The target is the epsilon subunit of a bacterial CO dehydrogenase/acetyl-CoA synthase complex.

Target sequence: MMLSPNEAAKFLKEEKKKLLVAGSICNNLEVGGKKLLDYVVEIAKLTDTPIAATGNTMFQLKDNTEIKAKKMMAADLVNFLRVEKWEEPITKERPELLVFFGYYPDIARMLISTIKNGKTMILDNRYMEGATYSAPDLSFDEWAEFLNKLIDNLKN

Starting binder sequence: NIDFKDLTEEEKELLKKAEPLLERLLKEFEKKIKEFLKKGSPKDSKEYQDIKDMADDVREVYSFIIYNFGKITRFQIKFSQLYNSFFN

Predicted starting complex, target first:
């Protein structure tokens, strides 16, 4: 499903068992004058949602006391989701929704292709047909607008 | 630990896409390392952080292949050599 910012906010509010998955691109990419990671942190705060982050991305989050984050490669996360028993690698309950930020499209497509029991949301700037939910193809300026509108909707 | 000949056709197709992706990422990783060393950038630079990020991307695809196929590829040696030579 291709998302508007309002629809993205709606689904993030409705799903209580979710996890943000922050990839390497979050570290250095600027979107609308801010790091992509800054948008991820704001969404995590507003939704009380933990972040599974790659090693270098986790390093930038290590001192943030306002969010819950753990070093976890998305490949490890996807592998935990394949087993019948969740084993609590980051959250007590198995997530029903994984929200991806900061992955190259080819890597994201590969990762989500093996998720059978759960929903996926892509909030990067390239539409991902294989995801349950995805932002449309967006320029960097349109991506900043999308994320800012999403965040504004989460505040209300 | 799955033998390649026991894979389904869908699993074989996924592996066929994942291995070229890993090879491409390794070529870019090596290129970034060579450019960093040639330029002489400091370890607190954006270029050094980009190399650390690329190492994470390589690990994502490599771990995906291991978890789903149990396969150790020739790319494991290449990645280990590049990583250890540069960071250690």
């Amino acid at each position: 499903m291709m998302l508007s910012p309002n629809e993205a906010a709606k689904f993030l509010k409705e799903e209580k068992k979710k996890l943000l998955v922050a990839g390497s691109i979050c570290n250095n990419l600027e979107v609308g004058g801010k790091k992509l990671l800054d948008y991820v942190v704001e969404i995590a705060k507003l939704t009380d949602t933990p972040i599974a982050a790659t090693g270098n991305t986790m390093f930038q989050l290590k001192d943030n006391t306002e969010i819950k984050a753990k070093k976890m490669m998305a490949a490890d996360l996807v592998n935990f989701l394949r087993v019948e028993k969740w084993e609590e690698p980051i959250t007590k309950e198995r997530p029903e929704l994984l929200v991806f930020f900061g992955y190259y499209p080819d890597i994201a497509r590969m990762l989500i292709s093996t998720i059978k029991n759960g929903k996926t949301m892509i909030l990067d700037n390239r539409y991902m047909e294989g995801a349950t939910y995805s932002a449309p193809d967006l320029s960097f300026d349109e991506w900043a607008e999308f994320l800012n509108k999403l965040i504004d909707n989460l505040k209300n | 630990n799955i033998d390649f000949k026991d894979l389904t056709e869908e699993e074989k197709e996924l592996l066929k896409k994942a291995e070229p992706l890993l090879e491409r990422l390794l070529k870019e990783f090596e290129k970034k390392i060579k450019e960093f060393l040639k330029k002489g950038s400091p370890k607190d630079s954006k270029e050094y952080q980009d190399i650390k990020d690329m190492a994470d991307d390589v690990r994502e695809v490599y771990s995906f292949i291991i978890y789903n196929f149990g396969k150790i590829t020739r790319f494991q040696i290449k990645f280990s050599q590049l990583y250890n030579s540069f960071f250690n």

The structures here are computed models, so every effect on binding is a prediction and not a measurement.

The first candidate gives the binder isoleucine in place of Leu14, leucine in place of Asp50 and asparagine in place of Tyr67. Leu14 grazes target Ser113 and Thr114, and Asp50 grazes Asn28. Tyr67 lies against target Ala75, Asp76 and Asn79, hydrogen-bonding to Asp76 and, through a backbone bond, Arg82. Predicted binding is stronger, and this becomes the working design. Asn67 keeps the Asp76 bond and adds one to Ala75's backbone, while binder Glu10 gains a salt bridge with target Lys116. A small amide may suit this polar patch, though no edit is isolated.

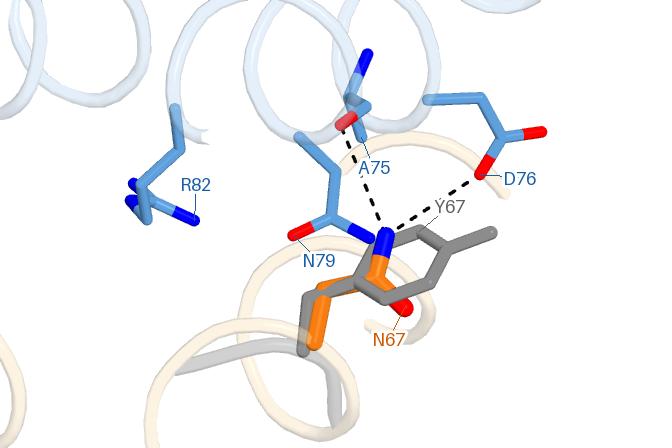
Asparagine in place of Tyr67 near Ala75, Asp76, Asn79 and Arg82, with the old side chain gray, the new orange and the target blue. These views use one predicted model apiece and draw its polar contacts as dashes; the description keeps to bonds found in a majority of the models.

Next come three edits on helix 2: serine in place of Lys46, threonine in place of Gln49 and valine in place of Glu60. Lys46 has no steady partner, Gln49 bonds to target Asn56, and Glu60 rests on Met73 and Ala74 while bonding to the backbone of Ala74 and Ala75. Predicted binding is much weaker, with no reliable placement of the binder. Valine's side chain cannot make those hydrogen bonds, which is one plausible cause.

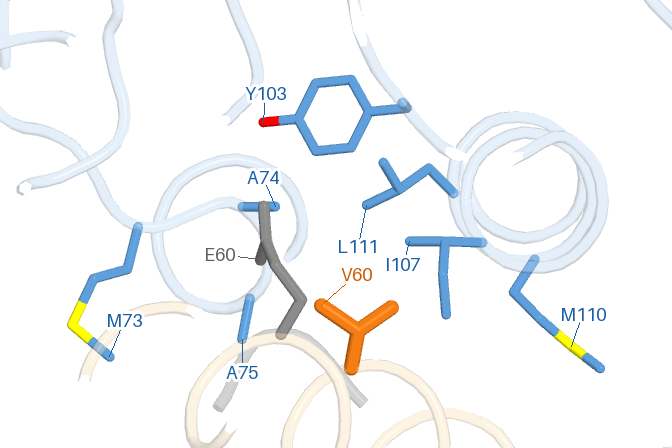
Valine in place of Glu60, near target Met73, Ala74 and Ala75.

Another candidate has isoleucine in place of both Glu10 and Leu21, glutamate in place of Asp56 and lysine in place of Glu60. Besides the Glu10 and Glu60 contacts, this involves Leu21's packing on target Asp106 and Ile107, and Asp56's contacts with Thr54 and the backbone of Asn56. The result is far weaker predicted binding and no credible complex. Lysine probably cannot replace a carboxylate that accepts bonds from backbone NH groups.

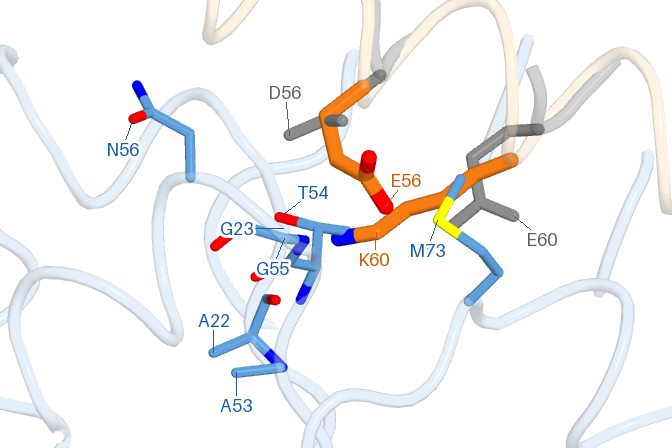
Lysine in place of Glu60 and glutamate in place of Asp56, overlaid on the earlier pose near target Thr54, Asn56 and Met73.

Isoleucine in place of Glu10 returns with valine in place of Ile14, arginine in place of Glu60 and histidine in place of Asn68, which bonds to target Arg82. Predicted binding is again much weaker, and the pose is uncertain. Losing the Lys116 salt bridge and reversing the charge at 60 could both contribute.

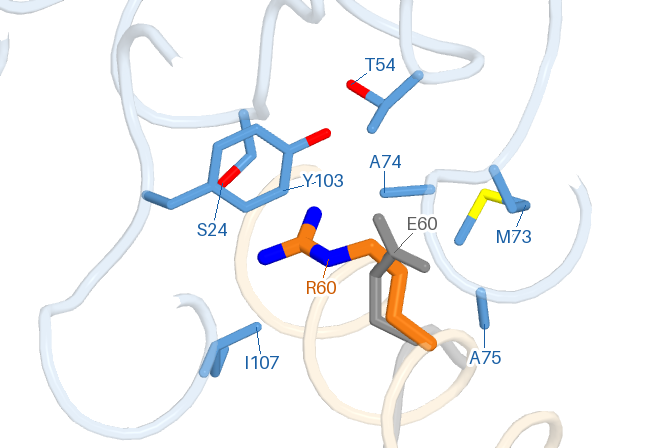
Arginine in place of Glu60, overlaid on the earlier pose near target Met73, Ala74 and Ala75.

Now the binder takes serine in place of Gln49, glutamate in place of Asp57, tyrosine in place of Phe64 and arginine in place of Asn67. Asp57 bonds to target Ser24 and touches Tyr104 and Ile107, while Phe64 sits on Met110, Leu111 and Thr114. This set makes predicted binding far weaker and yields no dependable pose. The longer side chains at 57 and 67 may overshoot their partners.

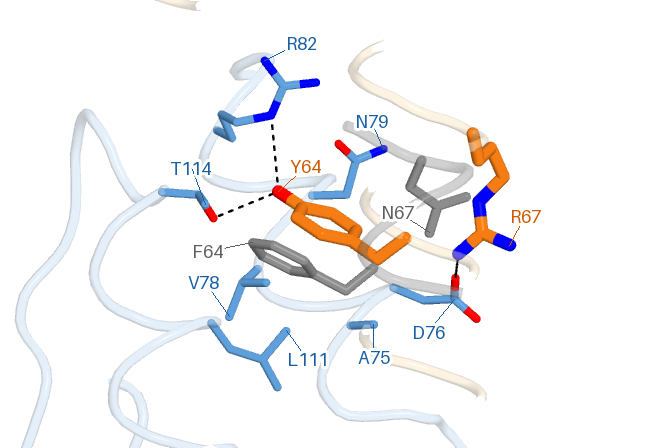
Tyrosine in place of Phe64 and arginine in place of Asn67, near target Asp76, Asn79, Leu111 and Thr114.

Arginine in place of Lys46, proline in place of Glu60 and isoleucine in place of Phe64 together alter the contacts around target Ala74 and Met110. Predicted binding comes out much weaker, without a settled arrangement. Proline likely distorts helix 2 as well as removing the carboxylate.

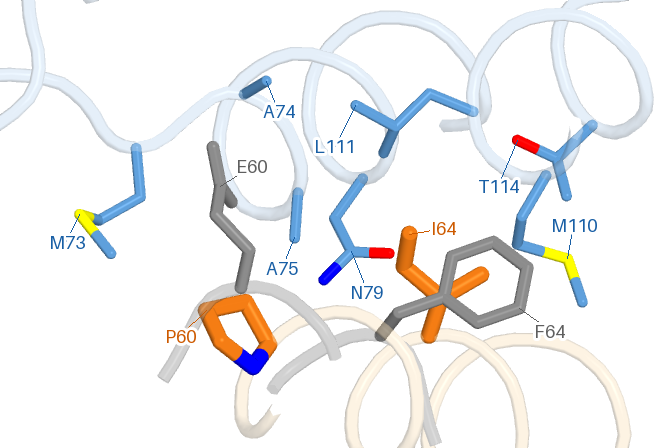
Proline in place of Glu60 and isoleucine in place of Phe64, near target Ala74, Ala75, Met110 and Leu111.

The next candidate carries asparagine in place of Asp53, methionine in place of Glu60 and tyrosine in place of Val61. Asp53 touches target Ser24 and bonds to Asn27, Asn28 and Asn56, and Val61 nestles against Ile107 and Met110. Far weaker binding is predicted, with no convincing docking. Methionine offers packing without glutamate's hydrogen bonds, and tyrosine may be too bulky for valine's space.

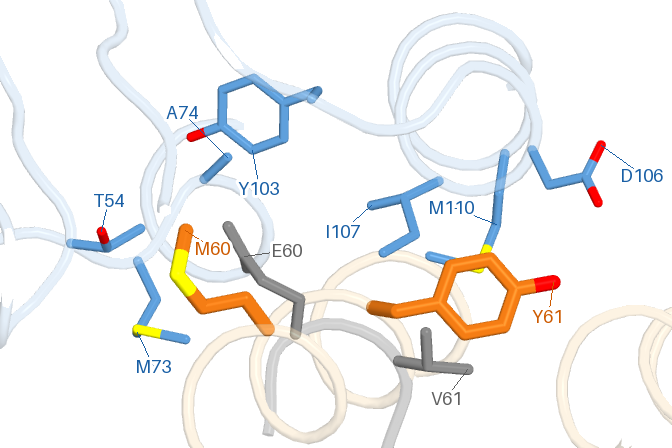
Methionine in place of Glu60 and tyrosine in place of Val61, overlaid on the earlier pose near target Met73, Ile107 and Met110.

Then come tryptophan in place of Glu10, leucine in place of Asp53, asparagine in place of Asp56 and aspartate in place of Asn68. The old residues all make polar contacts, reaching target Lys116, the asparagine cluster and Arg82. Predicted binding is much weaker, and the binder finds no clear position. Removing three interface carboxylates at once is probably too costly.

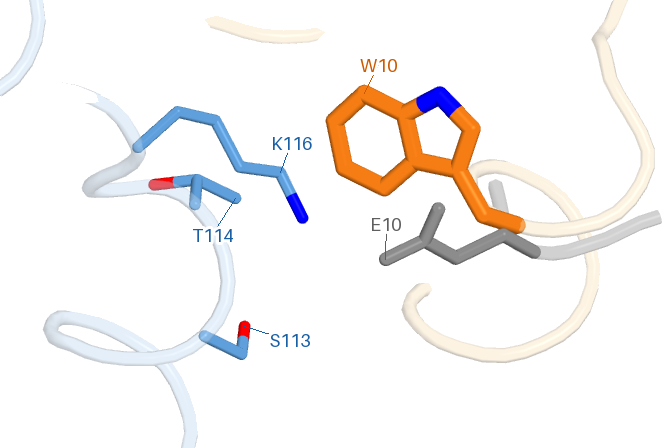
Tryptophan in place of Glu10, overlaid on the earlier pose near target Ser113, Thr114 and Lys116.

A further candidate has tyrosine in place of Glu10, phenylalanine in place of Asn67 and arginine in place of Leu25, a helix 1 residue resting on target Ile107. Here predicted binding is weaker. Tyr10 bonds to the backbone of target Ser113, and Arg25 lies on Tyr104 and pairs with Asp106. Phe67 touches Asp76 and Asn79 but forms no hydrogen bonds. The gains apparently do not repay the lost bonds at 67 and the lost Lys116 salt bridge.

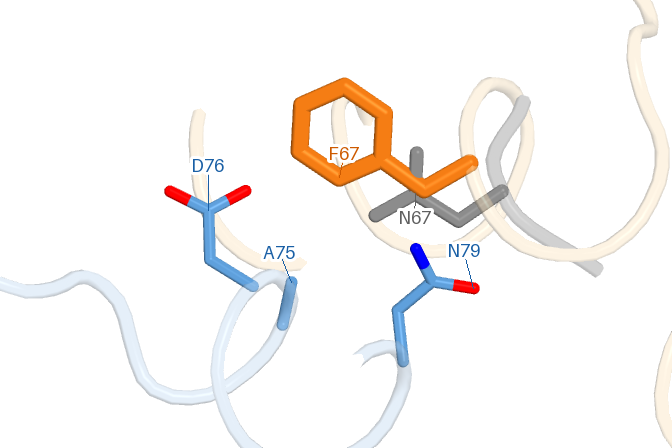
Phenylalanine in place of Asn67, near target Ala75, Asp76 and Asn79.

Histidine in place of both Lys46 and Asp53, threonine in place of Phe64 and aspartate in place of Asn68 change the contacts with the target's asparagine cluster, Met110 patch and Arg82. Predicted binding turns much weaker, leaving no trustworthy pose. Histidine may fit the cluster poorly, and threonine would cover less nonpolar surface than phenylalanine.

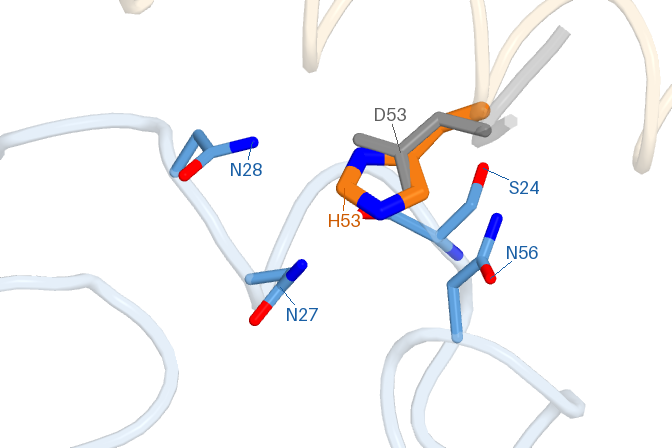
Histidine in place of Asp53, near target Ser24, Asn27, Asn28 and Asn56.

The following candidate puts leucine back in place of Ile14, with isoleucine in place of Leu25 and glutamine in place of both Glu60 and Phe64, the residues facing target Ala74 and Leu111. Predicted binding is far weaker, and the complex is poorly defined. Glutamine keeps glutamate's shape, so charge may matter at 60, though a polar group at 64 could equally be responsible.

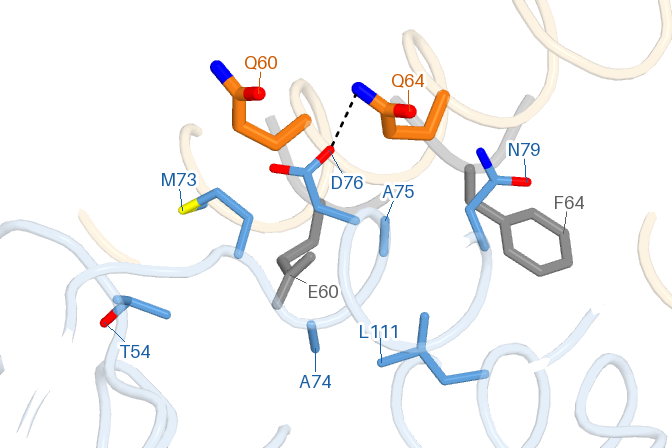
Glutamine in place of Glu60 and Phe64, near target Met73, Ala74, Ala75 and Leu111.

Asparagine in place of both Gln49 and Asp53 comes with glutamine in place of Asn68 and glutamate in place of Lys78. The first two residues bond into the target's asparagine cluster, Asn68 meets Arg82, and Lys78 on helix 3 has no lasting contact. Conservative as most of these are, predicted binding is much weaker and the placement unreliable. The cluster may prefer a charged acceptor at 53.

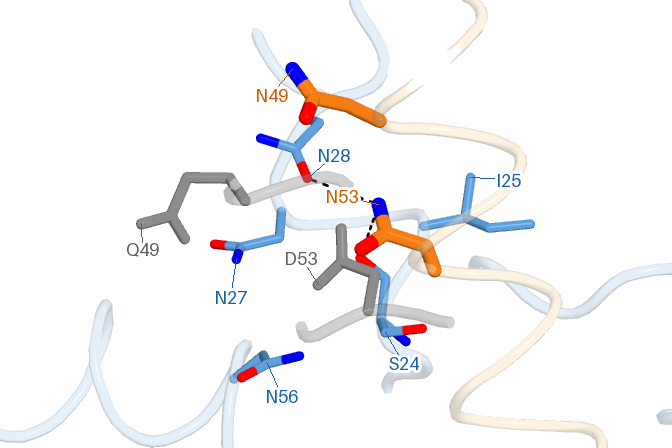
Asparagine in place of Asp53 and Gln49, near target Asn27, Asn28 and Asn56.

Next the binder gets proline in place of Leu21, phenylalanine in place of Lys46, arginine in place of Lys52 and aspartate in place of Arg59. Leu21 covers target Asp106 and Ile107, Lys52 leans on Asn56, and Arg59 brushes Met73. Much weaker predicted binding follows. The pose shifts: Pro21 meets target Tyr104 and Ile107, Phe46 reaches Phe59, and positions 52 and 59 disengage. Links to target Lys116, Asn56 and Asn27 break too, perhaps because proline deforms helix 1.

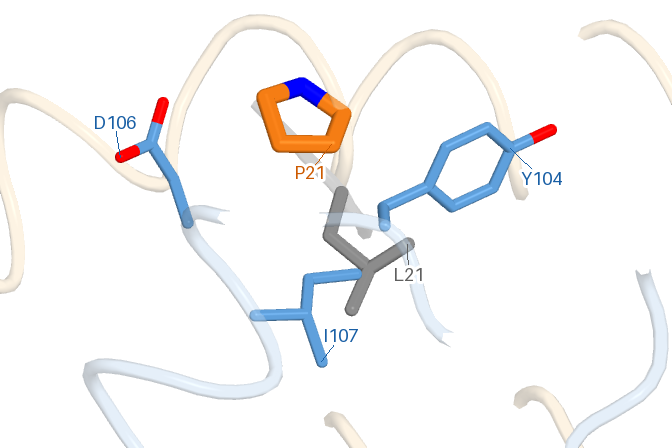
Proline in place of Leu21 near target Tyr104, Asp106 and Ile107, with the old binder overlaid on the new pose.

Another set brings leucine in place of Arg24, glutamine in place of Lys52 and isoleucine in place of Asp53. Arg24 forms a salt bridge with target Asp106, and the other two meet Asn56. Predicted binding is weaker. Leu24 and Gln52 find no stable partners, Ile53 touches target Ser24 and Asn28 without hydrogen bonds, and binder Gln49 loses its bond to Asn56. Docking thus survives without Asp53, but packing seems a poor substitute for these polar contacts.

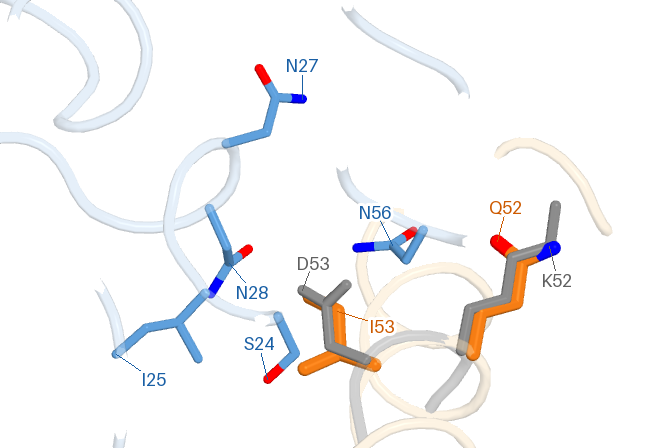
Isoleucine in place of Asp53 and glutamine in place of Lys52, near target Ser24, Asn28 and Asn56.

Arginine in place of Lys46 and tyrosine in place of Phe64 reappear, with glycine in place of Asp56 and methionine in place of Asp57. The two aspartates bond to target Asn56 and Ser24, respectively. Predicted binding is far weaker. Tyr64 keeps the ring's packing and adds bonds to target Thr114 and the Met110 backbone, so it looks accommodated. Gly56 loses contact, however, Met57 only packs on target Ile25 and Ile107, and neighboring binder residues lose links to Asn27 and Asn56. The missing aspartates are the likelier cause.

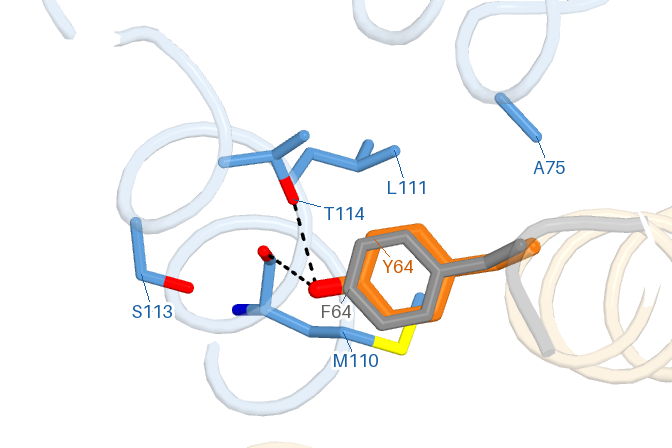
Tyrosine in place of Phe64, near target Met110, Leu111 and Thr114.

Now come lysine in place of Ile2, serine in place of Gln49, leucine in place of Asn68 and proline in place of Gly70. Ile2 and Gly70 sit in loops without steady target contact, while Gln49 bonds to target Asn56 and Asn68 to Arg82. Stronger binding is predicted, making this the working design. Ser49 bonds to both Asn28 and Asn56, Leu68 lies against Arg82, and binder Phe64 gains contact with target Val78. The loop positions still make no steady contact. Serine's short hydroxyl may fit the cluster better, although it also appeared in a much weaker candidate and cannot take sole credit.

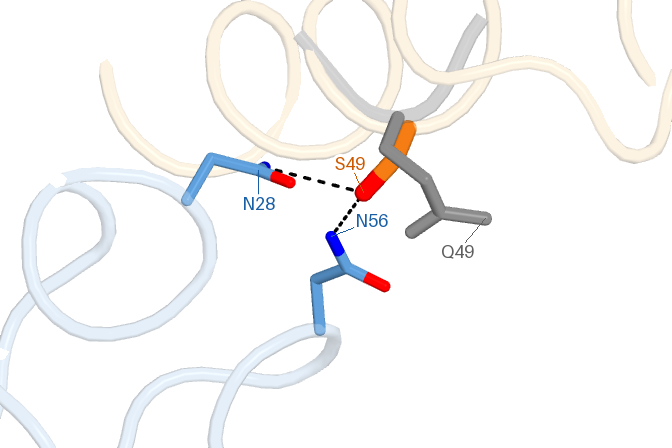
Serine in place of Gln49, near target Asn28 and Asn56.

That design is the best overall, with a confidently modeled interface and much stronger predicted binding than the start. It carries Lys2, Ile14, Ser49, Leu50, Asn67, Leu68 and Pro70.

Final binder sequence: NKDFKDLTEEEKEILKKAEPLLERLLKEFEKKIKEFLKKGSPKDSKEYSLIKDMADDVREVYSFIINLFPKITRFQIKFSQLYNSFFN

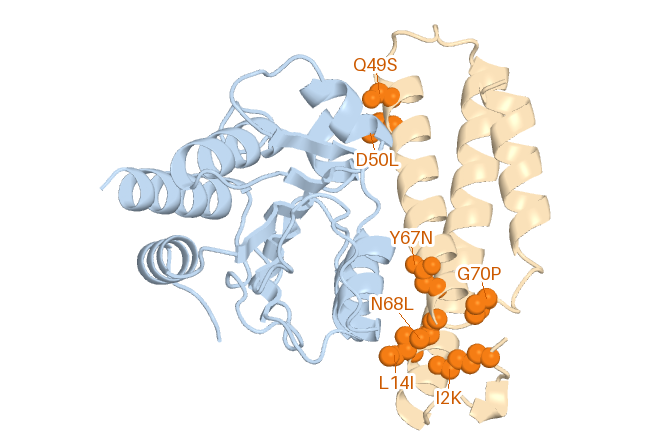
The final complex, target pale blue and binder pale orange, with side chains that differ from the start as orange spheres.

The predictions favor a helix 2 that keeps its acids: Asp53, Asp56 and Asp57 toward the target's Ser24 and asparagine cluster, and Glu60 against the Ala74 and Ala75 backbone. Every candidate replacing Glu60 loses a reliable pose, though always alongside other edits. Small polar side chains appear to suit binder positions 49 and 67. Nonpolar Leu21, Val61 and Phe64 cover target Ile107, Met110 and Leu111, and binder Glu10, Glu11 and Arg24 pair with target Lys116, Arg82 and Asp106. The models argue against neutralizing or reversing the central acids, trading hydrogen bonds for bulk, putting a small or polar residue at 64, and placing proline within the binding helices.